# A nanobody on the helices of an ANTAR domain-containing protein

The surface covered by this nanobody was mostly helical, with acidic side chains lying beside small and branched hydrophobic ones. It belonged to an ANTAR domain-containing protein from Ancylobacter. All structures and outcomes here were computed rather than measured, so each effect on binding is a prediction.

Target sequence: MREHDEIVDAMAISLAQSTCDLADEREVALLLLSAGYDEREIADHRRQAVRLAAASRRTDSICAGLSGGAYG

Starting nanobody: EVQLLESGGGEVQPGGSLRLSCAASGFTFSSYYMSWYRQAPGKQREWVSTIFRSGSTEYAESVKGRFTISRDNAKNTLYLQMSSLRAEDTAVYYCAAFRVDRSRNRIFAYWGQGTLVTVKP

Computed backbone of the complex, before any changes:
């Protein structure tokens, strides 16, 4: 069985690697459903996953501005 | 230096099978989420499968029952066994490694160069 931290990490990775508008709750939910998460998993973990993905996107933008980044 | 080197791509008939490998170095392999992504000509990169640090696996709906992701932490190698291949599976397949640092709110991502899989129509 997956641990809570792994579920949040995996959701955040999926969100960060997508072009999803992280402020659009419907788009986020649809992306996570298509990735195989059920509605309970999404309800329990989505907010933490969105927060991590959004912060990671901001950090990558700063790093990319200083040099070419390898982050995809 | 982090390196991800994919291999095993090639040309195959519909219904055929291929096994992709991704040799990893330069990081603690067992601490990373490992994924396969693919990109067909003219399309956006698409998630295929992820294997968690615990060994749990997830698959895109389009590949469930046909593809199997696995990892060998002793050999620092990620695998994708592909079966029942279809023309729509034709793509460059990428190995990806992810580490999450919650204290910095960062996701570190590393990508291989890709290996081409062609399913002959």
């Amino acid at each position: 069985m997956r641990e809570h931290d792994e579920i949040v990490d995996a959701m955040a990775i999926s969100l960060a690697q997508s072009t999803c508008d992280l402020a659009d709750e419907r788009e986020v939910a649809l992306l996570l459903l298509s990735a195989g998460y059920d509605e309970r998993e999404i309800a329990d973990h989505r907010r933490q996953a969105v927060r991590l993905a959004a912060a990671s996107r901001r950090t990558d933008s700063i790093c990319a501005g200083l040099s070419g980044g390898a982050y995809g | 230096e982090v390196q991800l080197l994919e291999s095993g791509g090639g040309e195959v008939q519909p219904g055929g099978s291929l096994r992709l490998s991704c040799a990893a170095s330069g990081f603690t392999f067992s601490s990373y989420y490992m994924s396969w992504y693919r990109q067909a000509p003219g399309k956006q990169r698409e998630w295929v499968s992820t294997i968690f640090r615990s060994g749990s696996t997830e698959y895109a709906e389009s590949v469930k029952g046909r593809f199997t992701i696995s990892r060998d932490n002793a050999k620092n190698t990620l695998y994708l066994q592909m079966s029942s291949l279809r023309a729509e599976d034709t793509a460059v397949y990428y190995c990806a490694a992810f580490r999450v640092d919650r204290s910095r709110n960062r996701i570190f991502a590393y990508w291989g160069q890709g290996t081409l899989v062609t399913v002959k129509p």

Numbering runs sequentially along each chain, without an antibody scheme. Each variant was compared with its parent sequence, the best design up to that point.

At the start, the binder's CDR2 loop gathered around target Glu6, while CDR1 rested on Glu6, Asp9 and Ile13. CDR3 bridged that helix and a second helical stretch, around target Leu52 and Thr59.

## Around target Glu6 and Asp9

Upon substituting Y33S and V100I, the complex was predicted to form far less readily. Binder Tyr33 in CDR1 had lain against target Glu6, Asp9 and Ile13 and hydrogen-bonded to Asp9, while Val100 in CDR3 touched Asp9 and Ile13. The variant could not be placed reliably on the target. Losing the ring was a plausible cause, but the bulkier isoleucine may also have contributed.

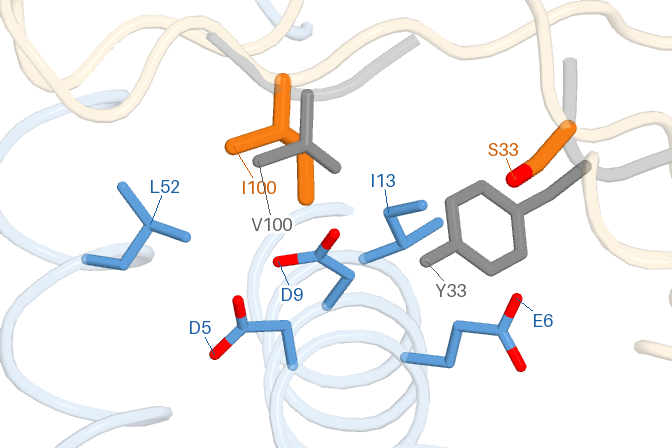
Y33S and V100I near target Glu6, Asp9 and Ile13, with old side chains gray, new ones orange and target residues blue. Each close-up shows one of several predicted models, with close polar atoms joined by dashes; some don't hold up in repeat predictions, and the text doesn't count them.

Per the model, F52L in CDR2 probably boosted affinity. Binder Phe52 had contacted target Arg2, Glu6 and Ala10, whereas leucine kept only Glu6. Those contacts did not explain the gain, though a smaller hydrophobic group may have fitted more easily. This variant became the parent sequence.

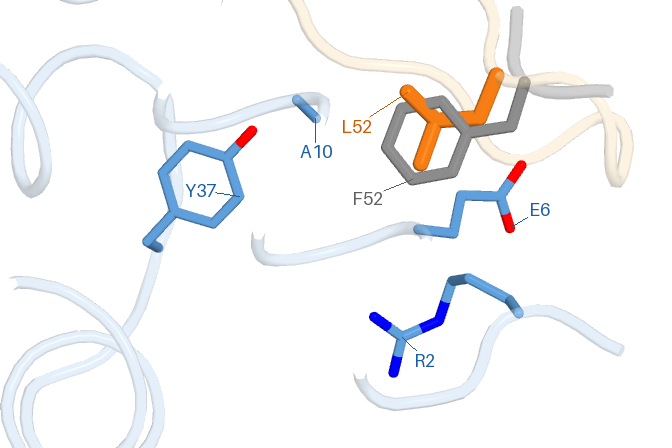
F52L beside target Arg2, Glu6 and Ala10.

S56R with R102W left the binder's predicted hold tighter. In CDR2, Ser56 had lacked a lasting contact, but arginine reached target Ile7 and formed a salt bridge with Glu41. In CDR3, Arg102 had touched target Val8, hydrogen-bonded to the Asp5 backbone and paired with the charge of Asp9. Tryptophan kept Val8, hydrogen-bonded to Asp9 and extended to target Gln48 and Leu52. Its broad ring and NH donor seemed suited to this mixed surface, although either substitution could have supplied the gain. Both were carried forward.

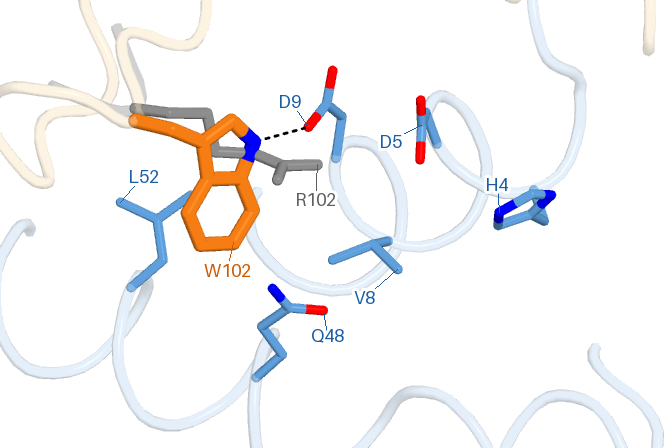
R102W among target Asp5, Val8, Asp9, Gln48 and Leu52.

## CDR3 across the helices

My read on F98N with W102M was a probable large loss in predicted affinity. In CDR3, Phe98 had covered target Ile13 and Gln17, and asparagine retained only Ile13. Methionine at binder position 102 kept target Gln48 but gave up Val8, Leu52 and the Asp9 hydrogen bond. Elsewhere, binder Arg53 gained a salt bridge to Asp9 and Arg56 left Ile7. Removing both rings probably cost too much buried surface.

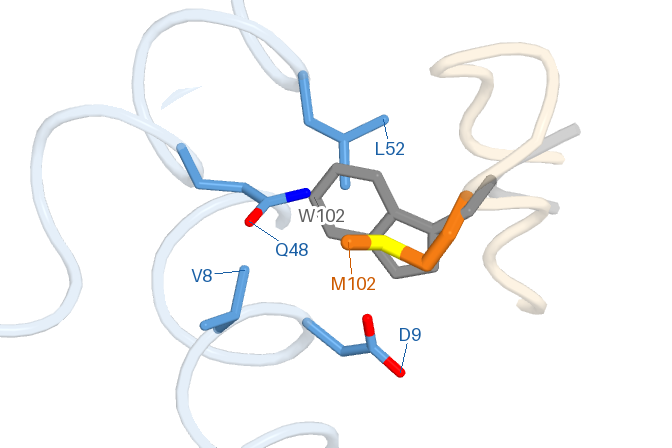
W102M with target Val8, Asp9, Gln48 and Leu52.

In the variant with L52H and I107E, the modeled interaction was greatly weakened. In the parent sequence, binder Leu52 touched target Glu6 and Ala10, and Ile107 in CDR3 nestled among target Ala12, Ile13, Leu52 and Ser56. No trustworthy arrangement emerged for the variant. Burying a glutamate in that largely nonpolar patch would be costly, though the histidine's share remained unknown.

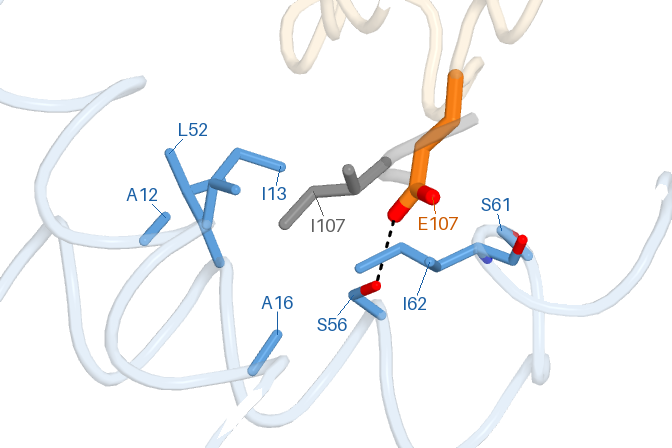
I107E amid target Ala12, Ile13, Leu52 and Ser56.

## CDR1 and CDR2 along the acidic patch

The binder with S31D was expected to bind about as avidly as the parent sequence. Neither serine nor aspartate at this CDR1 position engaged the target consistently, which likely explained the indifference. Binder Arg53 picked up a salt bridge to target Asp9 without evident benefit, and the substitution was not kept.

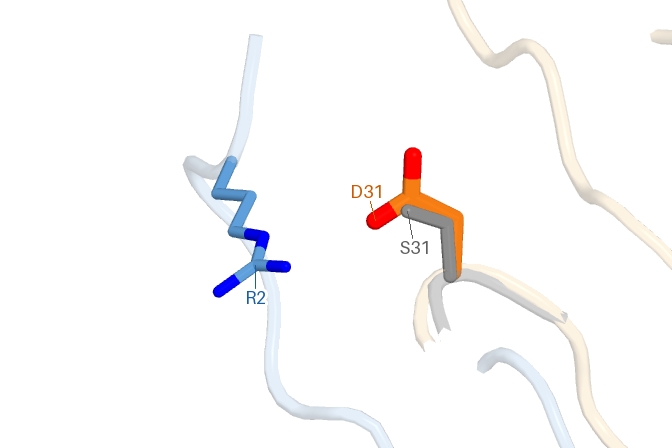
S31D shown with target Arg2.

With Y33A and L52I, the complex was predicted to form less readily. Alanine only grazed target Ile13, surrendering the tyrosine's packing and its bond to Asp9. Binder Ile52 kept target Glu6 but lost Ala10. Neighbors shifted too: binder Arg53 leaned on Glu6, Arg56 left Ile7, and Glu58 traded its hydrogen bond to target Tyr37 for contact with Ala35 and Gly36. The new contacts apparently fell short of replacing the old.

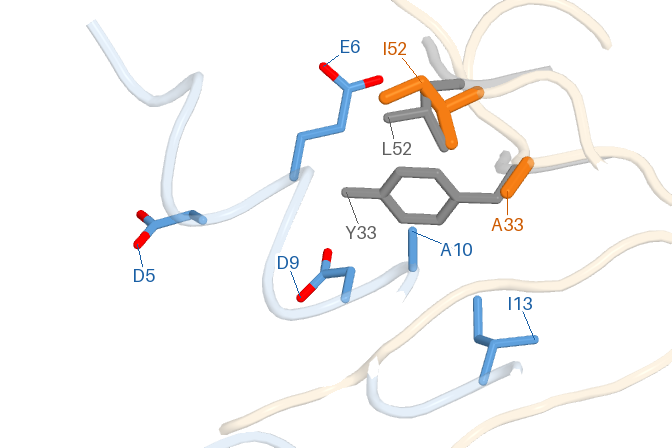
Y33A and L52I facing target Glu6, Asp9, Ala10 and Ile13.

According to the model, L52N with W102L probably lowered affinity sharply. Binder Asn52 kept target Glu6 but not Ala10. Leu102 merely brushed target Leu52, lacking both the reach of tryptophan and its donor for Asp9. Binder Arg56 also lost Ile7, and Glu58 its bond to target Tyr37, so the damage may have come from both loops.

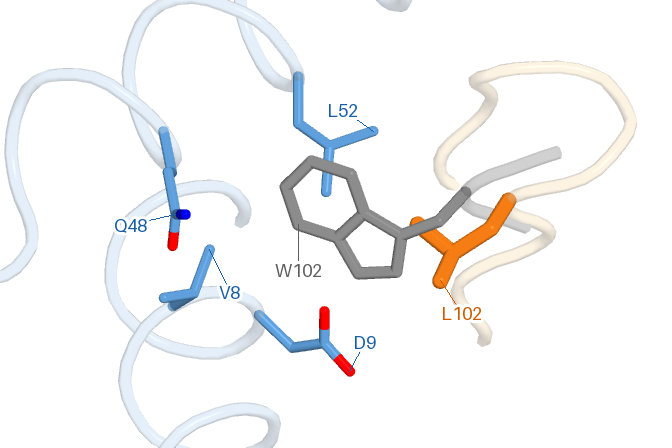
W102L near target Val8, Asp9, Gln48 and Leu52.

R53S with S54N left the predicted hold looser. Both CDR2 positions kept their backbone hydrogen bonds to target Glu6. However, the Arg53 salt bridge to that glutamate became a serine hydrogen bond, and the Ser54 side-chain bond gave way to simple packing by asparagine. Binder Arg56 again lost Ile7. A less well-partnered carboxylate could account for the decline.

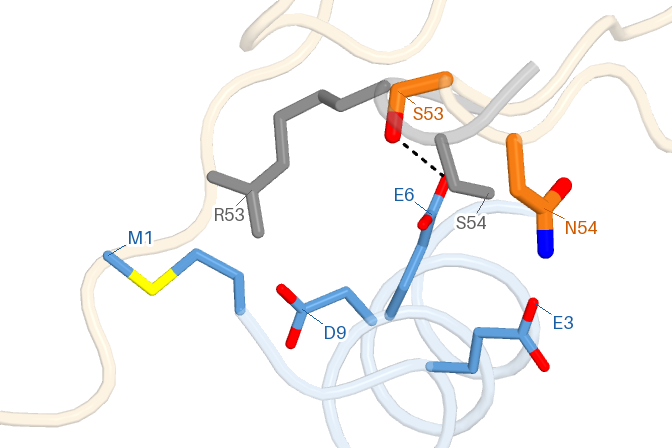
R53S and S54N around target Glu3, Glu6 and Asp9.

My reading of Y33R with W102R was that predicted affinity probably fell a long way. Binder Tyr33 and Trp102 had each combined broad packing with a hydrogen bond to target Asp9. With arginines there, the model found no dependable binding geometry. Opposite charge alone seemed a poor substitute for the two rings, even beside an acidic patch.

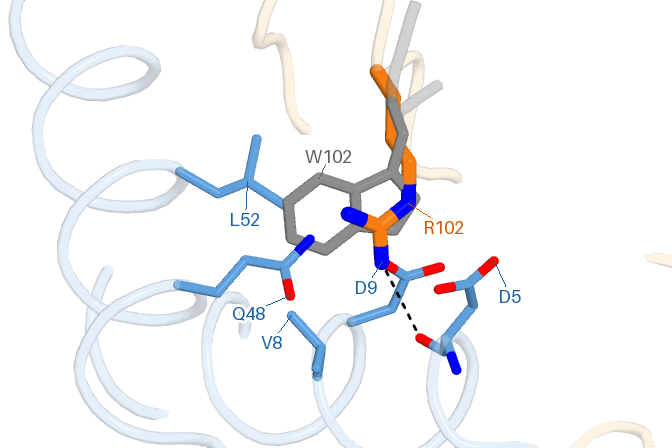
W102R alongside target Asp5, Val8, Asp9, Gln48 and Leu52.

In the S54I variant, the modeled interaction was essentially preserved. Isoleucine lost serine's side-chain hydrogen bond to target Glu6 but kept the backbone one and lay against Glu3 and Glu6. Binder Arg53 also settled against Glu6. New packing may have offset the missing bond, and the parent sequence retained serine.

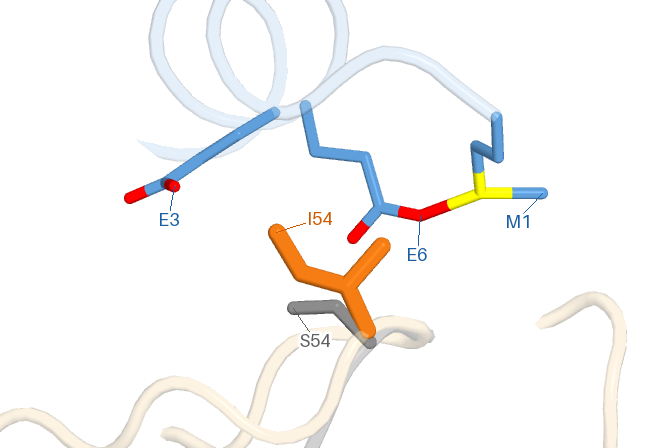
S54I next to target Met1, Glu3 and Glu6.

## The rim of the interface

The binder with N105L and A109S, both in CDR3, was expected to bind more avidly than the parent sequence. Asn105 had only skimmed target Leu52, Ala55 and Ser56, whereas leucine packed against target Arg51, Leu52 and Ala55. Binder Ala109 had brushed Gln17, and serine made no lasting contact. The added hydrophobic packing was the likelier cause, though neither substitution was tested alone. Both were carried forward.

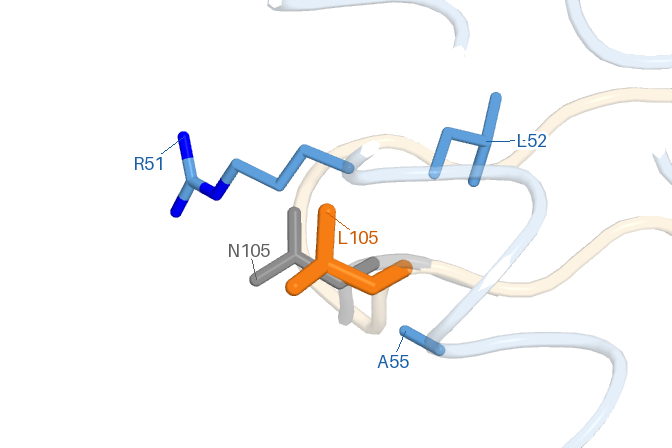
N105L with target Arg51, Leu52 and Ala55.

Upon substituting Y59R in CDR2, the complex was predicted to form about as readily. Tyrosine and arginine alike made only glancing contact with target Ser34 and Ala35, so there was probably little to gain or lose. Tyrosine stayed.

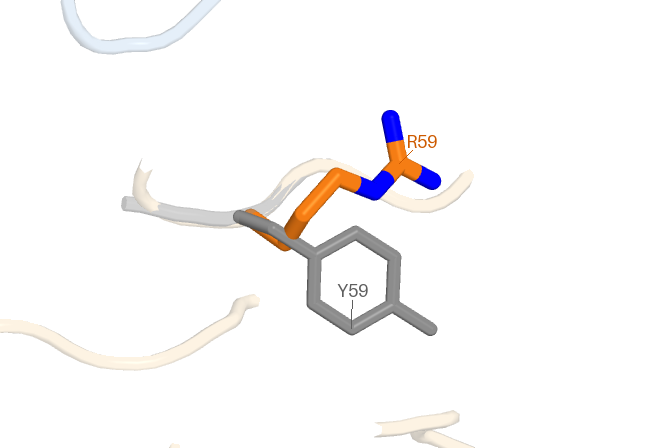
Y59R, with no target residue near enough to be drawn.

## CDR3 from target Val8 to Gln17

Per the model, Y59R with V100N probably left affinity about the same. Binder Arg59 again just reached target Ser34 and Ala35. Asn100 kept valine's contacts with target Asp9, Ile13 and Leu52 and added hydrogen bonds to the side chain and backbone of Asp9. Since Y59R alone was neutral, V100N appeared neutral too, its new bonds perhaps only repaying the cost of stripping water from an amide. Neither was kept.

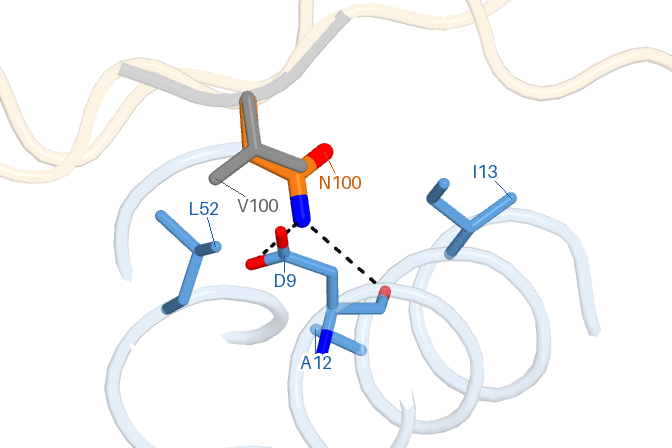
V100N among target Asp9, Ala12, Ile13 and Leu52.

W102R with L105N, a return to two starting residues, left the computed hold looser. Arg102 formed salt bridges with target Asp5 and Asp9 and kept Val8, but no longer reached target Gln48 or Leu52. Asn105 fell back to faint contacts, and binder Val100 also lost target Leu52. The salt bridges apparently could not make up for the combined loss of packing on that helix.

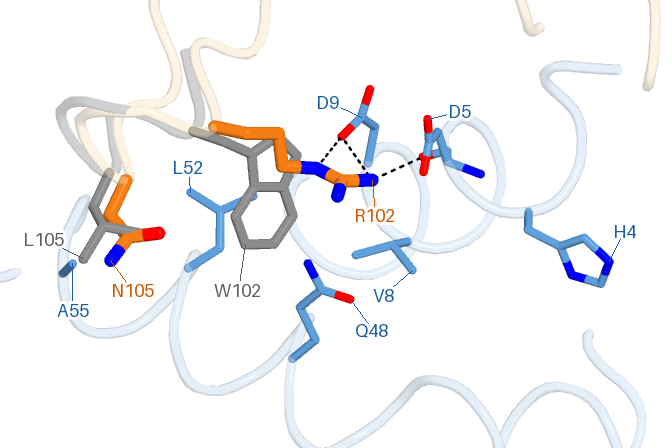
W102R and L105N near target Asp5, Asp9, Gln48, Leu52 and Ala55.

My read on F98Y was a probable loss in predicted affinity. Tyrosine still covered target Ile13 and Gln17, as phenylalanine had. However, two binder framework residues let go of Gln17: Tyr37 lost its packing and Arg45 its hydrogen bond. The added hydroxyl may have disturbed how these neighbors met the glutamine.

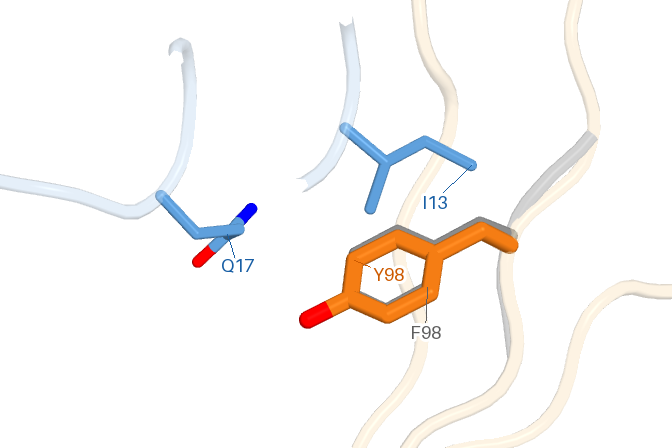
F98Y beside target Ile13 and Gln17.

In the variant with W102Y and R106Q, the modeled interaction was weakened. Tyr102 still hydrogen-bonded to target Asp9 and touched target Leu52, but missed Val8 and Gln48. Gln106 in CDR3 rested on target Thr59 as arginine had, while binder Leu105 lost Arg51. The smaller ring may have spanned the helices less well, although the lost charge could also have mattered.

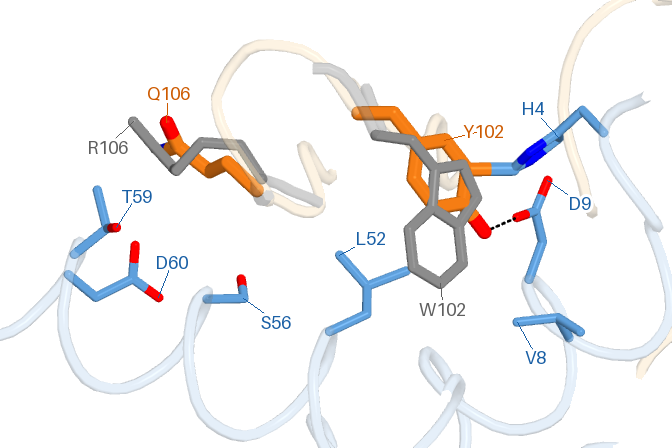
W102Y and R106Q with target Val8, Asp9, Leu52 and Thr59.

## The whole interface

The best design combined F52L, S56R, R102W, N105L and A109S. It was predicted to bind far better than the starting nanobody, with moderate confidence in its modeled interface.

Final sequence: EVQLLESGGGEVQPGGSLRLSCAASGFTFSSYYMSWYRQAPGKQREWVSTILRSGRTEYAESVKGRFTISRDNAKNTLYLQMSSLRAEDTAVYYCAAFRVDWSRLRIFSYWGQGTLVTVKP

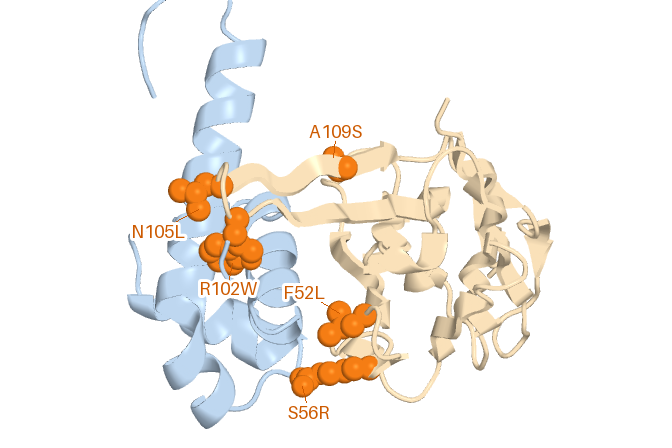
The final complex, with the target pale blue, the binder pale orange and side chains that differ from the start as orange spheres.

The predictions favored a binder that packed across both helical stretches while offering hydrogen bonds to the target's acids. At the center were binder Tyr33 and Trp102, large rings that also donated to target Asp9, and Phe98 over Ile13 and Gln17. Aliphatic side chains at binder positions 105 and 107 covered the surface around target Leu52. In CDR2, the favored arrangement was leucine at 52, backbone bonds from Arg53 and position 54 to target Glu6, and arginine at 56 reaching Ile7 and Glu41. Of these preferences, only leucine over phenylalanine at 52 and phenylalanine over tyrosine at 98 were isolated by single substitutions.

Binder positions 31, 54, 59 and 100 each accepted a different side chain with little predicted effect. The predictions argued against a hydroxyl on Phe98 and, through paired substitutions, against shrinking the rings at 33 and 102, trading them for arginine, or putting a charge at 107. Extra salt bridges to target Asp9 did not rescue variants that had given up packing.